# Nanobody mutations against an Allokutzneria DUF4232 protein

The target was a DUF4232 domain-containing protein from *Allokutzneria*. Its site comprised strands bearing aliphatic, polar and charged side chains, together with the surrounding loops.

Target sequence: MNRNTVVRGITAAAVAFGGLAVATTGVANAGTPAPCTASELTATAGDGQQGQDPLFRQLVVEFKAKDGVHCQLKGLPGELTFYKDGKPIPVTPKVKDADRAQVIDVRGIDTATLIVDIPKDGAPVTPTDEVSFTLPSANADVIRLPYTAGVAETPTISPVIGPTG

Starting nanobody (VHH): QVQLQESGGGLVQPGGSLRLSCAASGSSFFVFKVGWYRQTPGNQRELVATIRGDGSTGYADSLKGRFTISRENAENTVYLQMNSLKPEDTAIYYCKYLVRLYDEYAQFYWGQGTQVTVSS

Predicted starting complex, target first:
Amino acid sequence: MNRNTVVRGITAAAVAFGGLAVATTGVANAGTPAPCTASELTATAGDGQQGQDPLFRQLVVEFKAKDGVHCQLKGLPGELTFYKDGKPIPVTPKVKDADRAQVIDVRGIDTATLIVDIPKDGAPVTPTDEVSFTLPSANADVIRLPYTAGVAETPTISPVIGPTG
Amino acid sequence: QVQLQESGGGLVQPGGSLRLSCAASGSSFFVFKVGWYRQTPGNQRELVATIRGDGSTGYADSLKGRFTISRENAENTVYLQMNSLKPEDTAIYYCKYLVRLYDEYAQFYWGQGTQVTVSS
Repeated sequence: MNRNTVVRGITAAAVAFGGLAVATTGVANAGTPAPCTASELTATAGDGQQGQDPLFRQLVVEFKAKDGVHCQLKGLPGELTFYKDGKPIPVTPKVKDADRAQVIDVRGIDTATLIVDIPKDGAPVTPTDEVSFTLPSANADVIRLPYTAGVAETPTISPVIGPTG
Repeated sequence: QVQLQESGGGLVQPGGSLRLSCAASGSSFFVFKVGWYRQTPGNQRELVATIRGDGSTGYADSLKGRFTISRENAENTVYLQMNSLKPEDTAIYYCKYLVRLYDEYAQFYWGQGTQVTVSS
């Protein structure tokens, strides 16, 4: 009897939004490449502009898509952290050029590039052996890389740059 | 603004050598890295060699030992020395600079390309 009453329609089973999780995965922008995950990329760190910039050294990270991958990056790295012997050296970076962020298509031979500017002089350099940050991606996967050049306050981050379209 | 000029391409016999140049000019800018890429007929553009600001280099595995990238810092010019050339090296070769204009944002600039043809 009370079946009608409760409007079992609430069985909101419809609330089986569980299917939602699957559906959302399935409808994540057909035709638009998905945001990059760390597993889709090979990341390498290097030093840029050594000897050319009198005030800053650069941590330069290149992201290359693995074979057959096409994914997207945009914006700033998050949670930038340096390490020495497993101990975090947190920094509060300044942001440069946030208004220049573009969607970057990572695929094939072209890499996407992150640049972190680190002061050369003035402040004491703290020794490092590793750096981490979250990808500039909706996935925000963590990237950890060797980095031994040291860090001084205050680093500057800027949006990832690379091929567009 | 940065302008790139590649030169040094041309026709060469198998086993020969060529030296490509890519000169960058413009307002004040800082160079983060430079790459040489090539596009062979019927294939995607591929990275040949790269040199970073710290002078470190990288090469495509298939080209290791035959090609050498180098840089003249004072001239903002990057070279690709190509030795022991083979017909499969026939391609348009492009340089690509990652630079930052002073007080601006970093971005890539491409050269227009220079043709290398290896044929008897």

Numbering runs sequentially along each chain, without an antibody scheme. The target's strands presented Val60, Thr113 and Ile115 alongside acidic Asp47, Glu62 and Asp117, while its loops supplied Gln52, Asp53, Lys96, Ile109 and Ile161. All structures and binding effects were computed, and none was tested experimentally.

## p.Asp103Leu

Introducing p.Asp103Leu was predicted to leave binding essentially intact. In the binder's CDR3, Asp103 had no consistent partner, and leucine only grazed target Lys96. Elsewhere, binder Lys33 gained a hydrogen bond to the target's Thr111 backbone, while binder Val31 lost one to target Gln52. The position probably lay too near the edge for added hydrophobicity to matter. The starting design remained the running best.

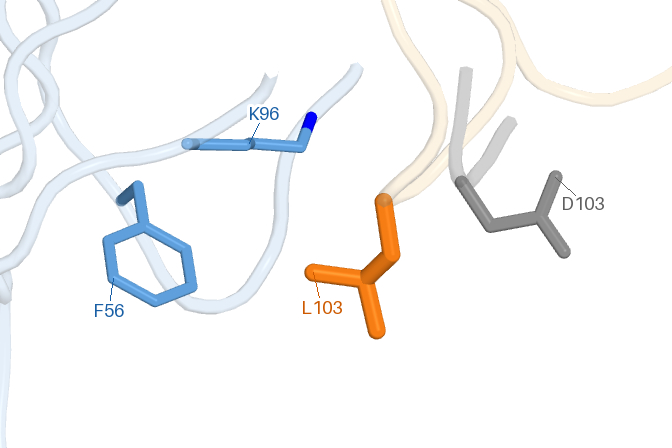
Binder p.Asp103Leu, with the old side chain gray, the new one orange, and target Phe56 and Lys96 blue. Here and below, any dashes link polar atoms that lie close in one sampled model; the text counts only contacts that most of the models share.

## p.Phe32Met + p.Gly53Tyr

The computed call for p.Phe32Met + p.Gly53Tyr was that binding went down. In CDR1, Phe32 had rested against target Gln58 and Ile115; methionine kept Ile115 and exchanged Gln58 for Val60. In CDR2, Gly53 had skimmed target Asp47 through Gln50, whereas tyrosine reached Val60. The binder shifted, and its Lys33 and Asp54 lost packing against target Glu62 and Asp47, respectively. A large ring replacing glycine may have forced that movement, although the methionine could also have contributed. Neither mutation was kept.

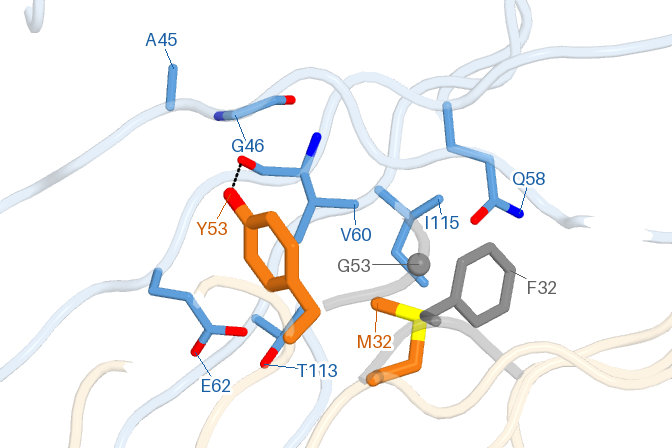
Binder p.Phe32Met + p.Gly53Tyr with target Gln58, Val60, Glu62 and Ile115.

## p.Phe32Tyr + p.Gly58Asp

With p.Phe32Tyr + p.Gly58Asp, the predicted direction of binding was upward. Binder Tyr32 preserved the phenylalanine's contacts with target Gln58 and Ile115 and added Gln49 and Val60. An aromatic ring with a polar tip plausibly suited this mixture of aliphatic and amide side chains. Position 58 in CDR2 had no persistent contact before or after, and binder Val31 lost its backbone hydrogen bond to target Gln52. Neither mutation could be credited alone, and both entered the running best.

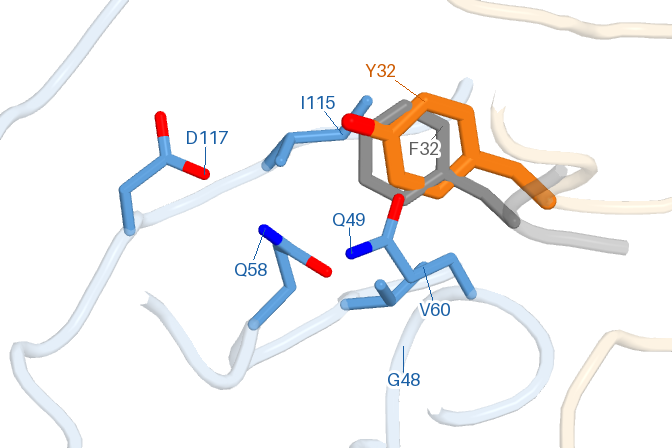
Binder p.Phe32Tyr among target Gln49, Gln58, Val60 and Ile115.

## p.Val31His + p.Arg100Lys

For p.Val31His + p.Arg100Lys, predicted binding was far lower. Binder Val31 had lain against target Gln50, their backbones hydrogen bonded, and Arg100 in CDR3 had formed a salt bridge with target Asp117. The variant could not be placed reliably, so its contacts were unknown. Histidine may have fitted the loop poorly, or lysine, despite its positive charge, may have lacked arginine's reach and geometry. The pair was dropped.

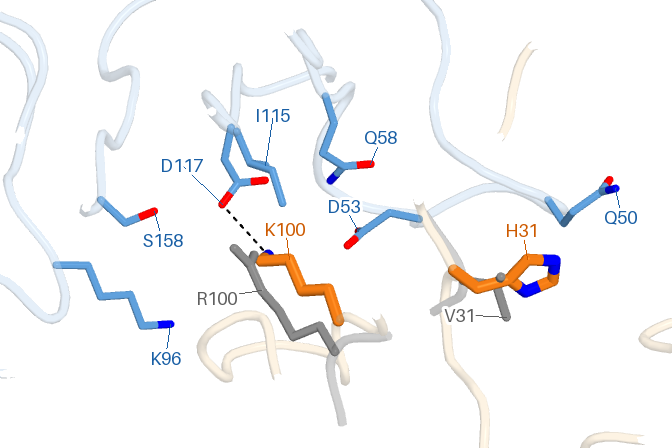
Binder p.Val31His + p.Arg100Lys with target Gln50, Asp53, Lys96 and Asp117.

## p.Gly53Asp

Owing to p.Gly53Asp, the modeled complex weakened greatly. Binder Gly53 had sat lightly against target Gly48, Gln49 and Gln50, and no dependable arrangement emerged with aspartate. A carboxylate here may have been repelled by nearby target Asp47, particularly with binder Asp54 already next door. Glycine stayed in the running best.

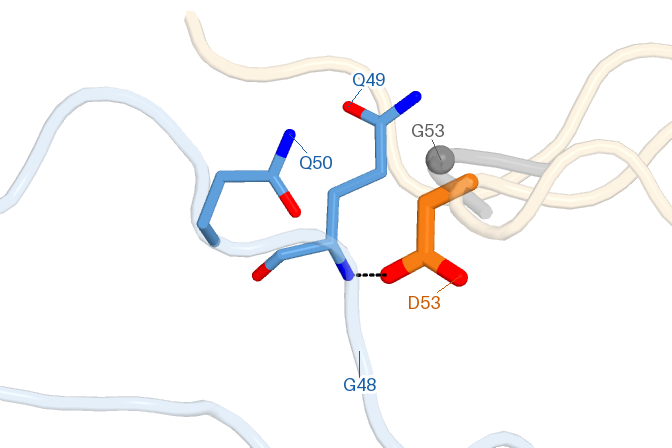
Binder p.Gly53Asp beside target Gly48, Gln49 and Gln50.

## p.Phe30Val + p.Gln107Glu

Introducing p.Phe30Val + p.Gln107Glu was predicted to raise binding. In CDR1, Phe30 had covered target Gln49, Gln52 and Asp53, while valine touched only Asp53. Position 107 in CDR3 had no regular partner as either glutamine or glutamate. The contacts alone did not explain the gain, though a compact side chain may have been easier for this polar loop to accommodate. The variant did not separate the mutations, and both were carried forward.

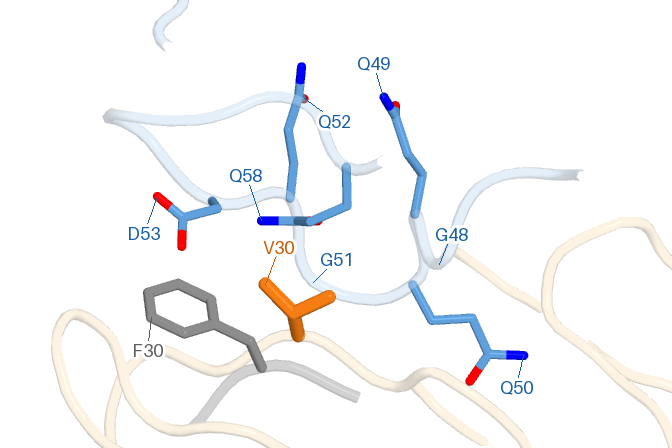
Binder p.Phe30Val by the target loop containing Gln49, Gln52 and Asp53.

## p.Ala106Val

The computed call for p.Ala106Val was that binding fell sharply. Ala106 in CDR3 had just brushed target Ile115 and Ile161, and the valine variant had no trustworthy placement. Although those neighbors were hydrophobic, there may have been room for only a methyl group, or branching may have disturbed the binder's loop. Alanine was retained.

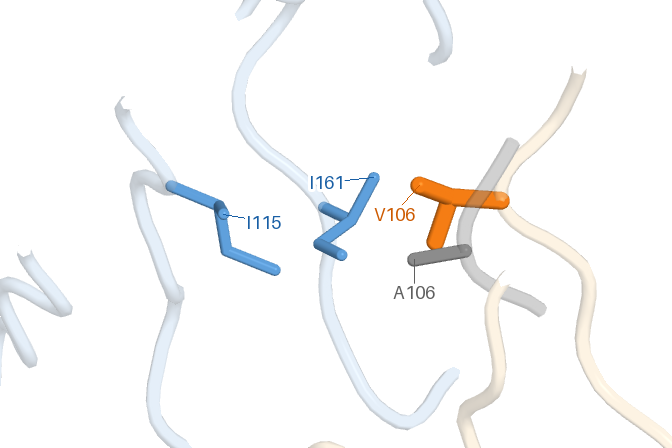
Binder p.Ala106Val with target Ile115 and Ile161.

## p.Leu98Pro + p.Tyr102Pro

With p.Leu98Pro + p.Tyr102Pro, the predicted direction of binding was steeply downward. In CDR3, Leu98 had leaned on target Thr113, and Tyr102 had made glancing contact with target Asp53. How the variant sat was uncertain. Proline restricts the backbone and removes its amide hydrogen, so either mutation could have distorted CDR3. Both were discarded.

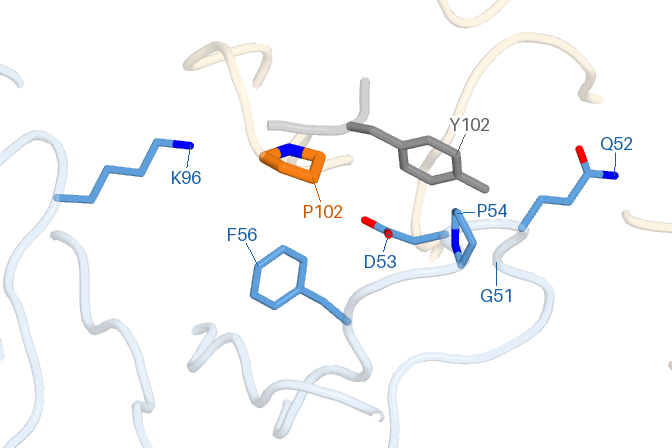
Binder p.Tyr102Pro near target Gln52, Asp53, Pro54 and Phe56.

## p.Tyr32Pro + p.Arg100Gln

For p.Tyr32Pro + p.Arg100Gln, expected binding was much lower. Binder Tyr32 had spanned target Gly48, Gln58, Val60 and Ile115, while binder Arg100 had made salt bridges to target Asp53 and Asp117. No convincing complex emerged after the change. Losing the ring, constraining CDR1 or removing the positive charge could each have been responsible. The running best was unchanged.

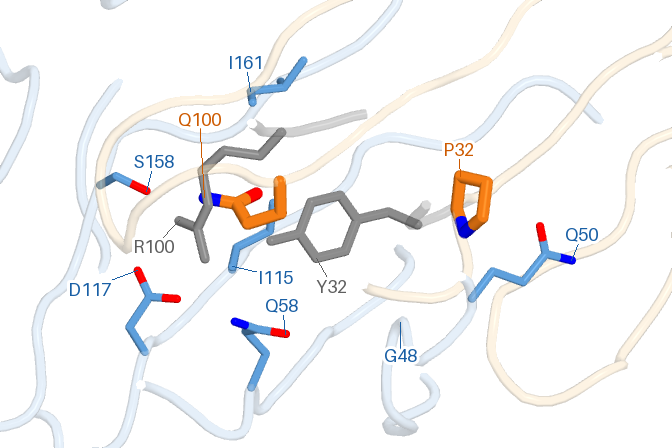
Binder p.Tyr32Pro + p.Arg100Gln, laid onto the earlier design's pose, with target Gly48, Gln58, Ile115 and Asp117.

## p.Lys33Tyr + p.Tyr102Val

Owing to p.Lys33Tyr + p.Tyr102Val, the complex was predicted to weaken severely. Lys33 in CDR1 had formed a salt bridge with target Glu62 and hydrogen bonds with Thr111 and Thr113, including the Thr111 backbone. Binder Tyr102 had merely grazed target Asp53. The variant's orientation was unresolved. Loss of the ammonium group from that oxygen-rich patch seemed the likelier cause, but it was not isolated. Neither mutation was adopted.

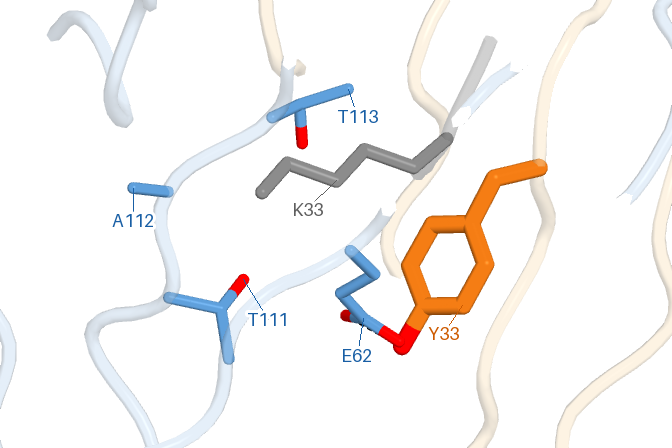
Binder p.Lys33Tyr with target Glu62, Thr111, Ala112 and Thr113.

## p.Thr50Ser + p.Asp58Gly

Introducing p.Thr50Ser + p.Asp58Gly was predicted to lower binding greatly. In the running best, binder Asp58 by now lay against target Lys64 and Ile109 and formed a salt bridge with the lysine. Returning to glycine left only a faint touch on Ile109. Also in CDR2, serine lost the marginal contact that Thr50 had made with that isoleucine. A new hydrogen bond from binder Arg52 to target Thr44 evidently did not compensate. The result suggested a useful role for the aspartate, without excluding one for the threonine, and both stayed.

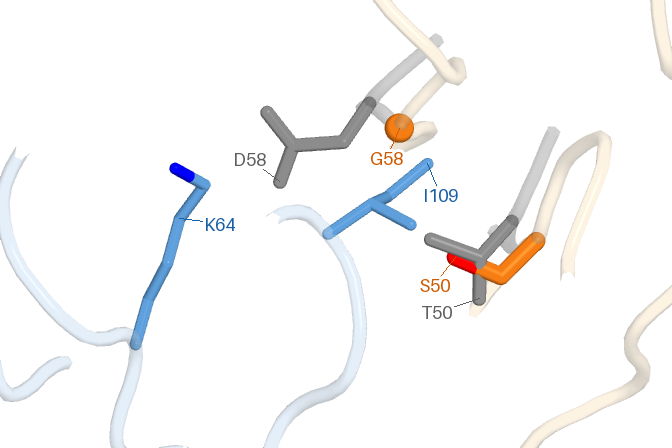
Binder p.Thr50Ser + p.Asp58Gly beside target Lys64 and Ile109.

## p.Gly53Ser

The computed call for p.Gly53Ser was that binding went up. Where glycine had only skimmed target Asp47 and Gly48, binder Ser53 hydrogen bonded to the Asp47 backbone. A small, neutral hydroxyl apparently supplied a partner for that backbone without the bulk of tyrosine or the charge of aspartate tried earlier. This variant became the running best.

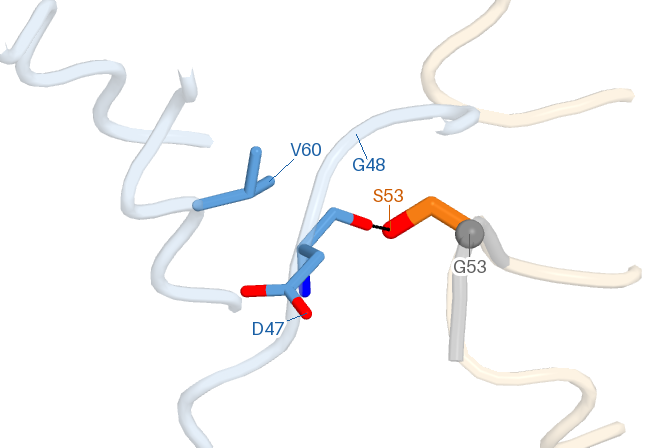
Binder p.Gly53Ser with target Asp47, Gly48 and Val60.

## p.Val31Ile + p.Phe108His

With p.Val31Ile + p.Phe108His, the predicted direction of binding was strongly downward. Binder position 31 traded light contact with target Gln49 and Gln52 for light contact with Gln58. In CDR3, Phe108 had rested on target Ile161 and Gly162; histidine instead lay along Pro163, Thr164 and Gly165 and hydrogen bonded to the Gly162 and Pro163 backbones.

Binder Lys96 also gained a hydrogen bond to the target's Pro163 backbone, and binder Leu98 reached target Ile161, but framework Tyr37 lost its hydrogen bond to target Asp110. Polar contacts with a possibly mobile chain end may have been a poor exchange for phenylalanine's hydrophobic packing, though the larger residue at binder position 31 could also have mattered. The pair was dropped.

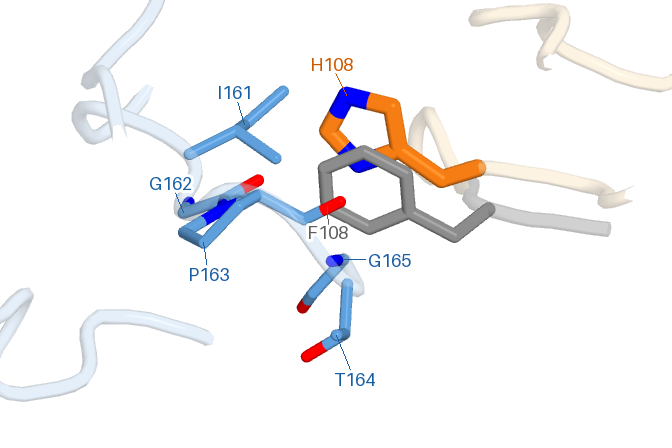
Binder p.Phe108His with target Ile161 through Gly165.

## p.Arg100Glu

For p.Arg100Glu, modeled binding was far lower. Binder Arg100 had paired with target Asp117 despite the nearby positive charge of target Lys96. Glutamate might have complemented that lysine, but the variant had no credible docking arrangement. The aspartate therefore seemed the more important partner, consistent with the earlier paired variants that removed this arginine. Arginine was retained.

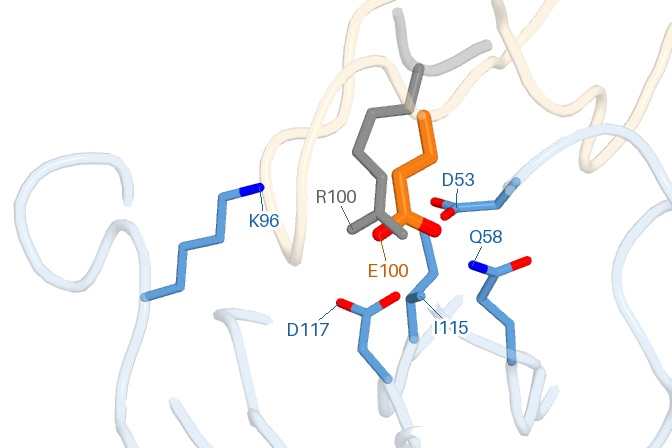
Binder p.Arg100Glu, laid onto the earlier design's pose, with target Asp53, Lys96 and Asp117.

## p.Tyr105Pro

After p.Tyr105Pro, the complex was predicted to stay about as strong as before. Tyr105 in CDR3 had lain against target Arg100, and proline contacted both that residue and target Asp97. Binder Glu107 gained a salt bridge to target Arg100, while hydrogen bonds from binder Ser53 to target Asp47 and from the binder's Glu104 backbone to target Lys96 disappeared. The gains and losses may have canceled, and the running best kept tyrosine.

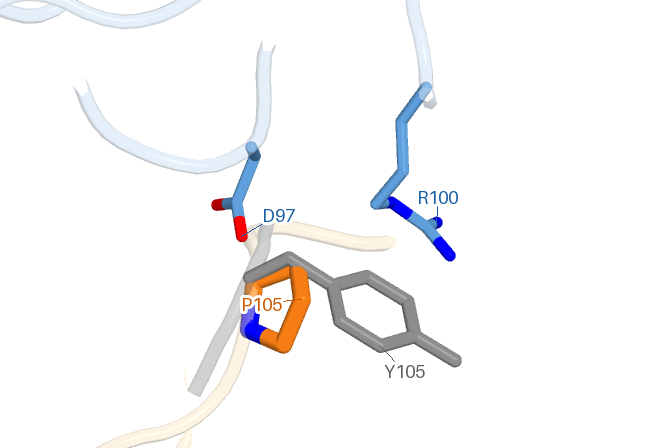
Binder p.Tyr105Pro beside target Asp97 and Arg100.

## p.Val30Phe

Introducing p.Val30Phe was predicted to lower binding sharply. Binder Val30 had contacted target Gln52 in the running best, and the restored phenylalanine reached both Gln52 and Asp53. Broader contact did not explain the loss, although the ring may have crowded the loop or shielded its polar groups from water. Because binder Glu107 stayed in place, this reversal isolated a preference for valine over phenylalanine in this background. Valine was kept.

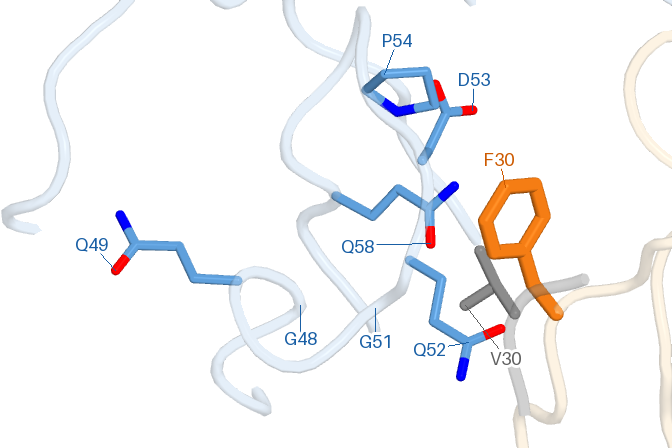
Binder p.Val30Phe with target Gln49, Gln52, Asp53 and Pro54.

## The final design and the target's preferences

The overall best carried p.Phe30Val + p.Phe32Tyr + p.Gly53Ser + p.Gly58Asp + p.Gln107Glu. It was predicted to bind far better than the starting nanobody, and its interface was modeled with confidence.

Final sequence: QVQLQESGGGLVQPGGSLRLSCAASGSSFVVYKVGWYRQTPGNQRELVATIRSDGSTDYADSLKGRFTISRENAENTVYLQMNSLKPEDTAIYYCKYLVRLYDEYAEFYWGQGTQVTVSS

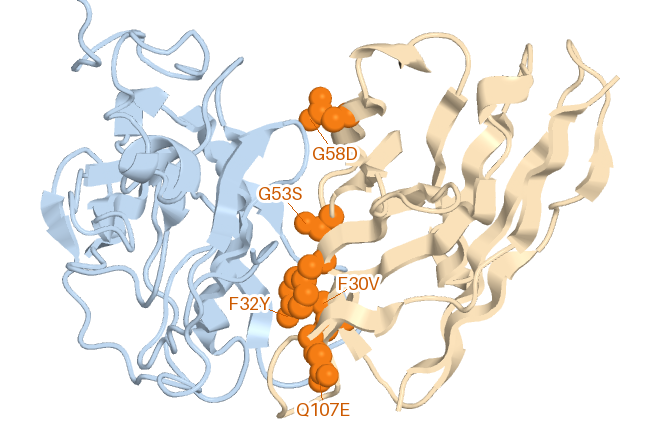
The whole final complex, with the target pale blue, the binder pale orange and the side chains that differ from the start as orange spheres.

Across the strands, the predictions favored an aromatic residue supported by complementary charges. Binder Tyr32 covered target Val60 and Ile115, binder Lys33 engaged target Glu62, Thr111 and Thr113, and binder Leu98 rested on target Thr113. Binder Arg100 and Asp58 paired with target Asp117 and Lys64, respectively. At the loops, the favored design placed hydrophobic Phe108 on target Ile161, and framework Tyr37 and Leu47 at the target's Ile109–Asp110 segment. Of these binder residues, only Arg100 was mutated alone; the others were supported by paired mutations or by contacts only.

Single mutations pointed to small side chains elsewhere in the binder: valine at 30, neutral serine at 53 and alanine at 106. The predictions disfavored phenylalanine at 30, valine at 106 and negative charge at 53 or 100. Less certainly, they argued against replacing binder Val31 or placing proline at 32, 98 or 102, whereas leucine at 103 and proline at 105 were tolerated. Overall, they favored matching size and charge to each patch over simply adding contact.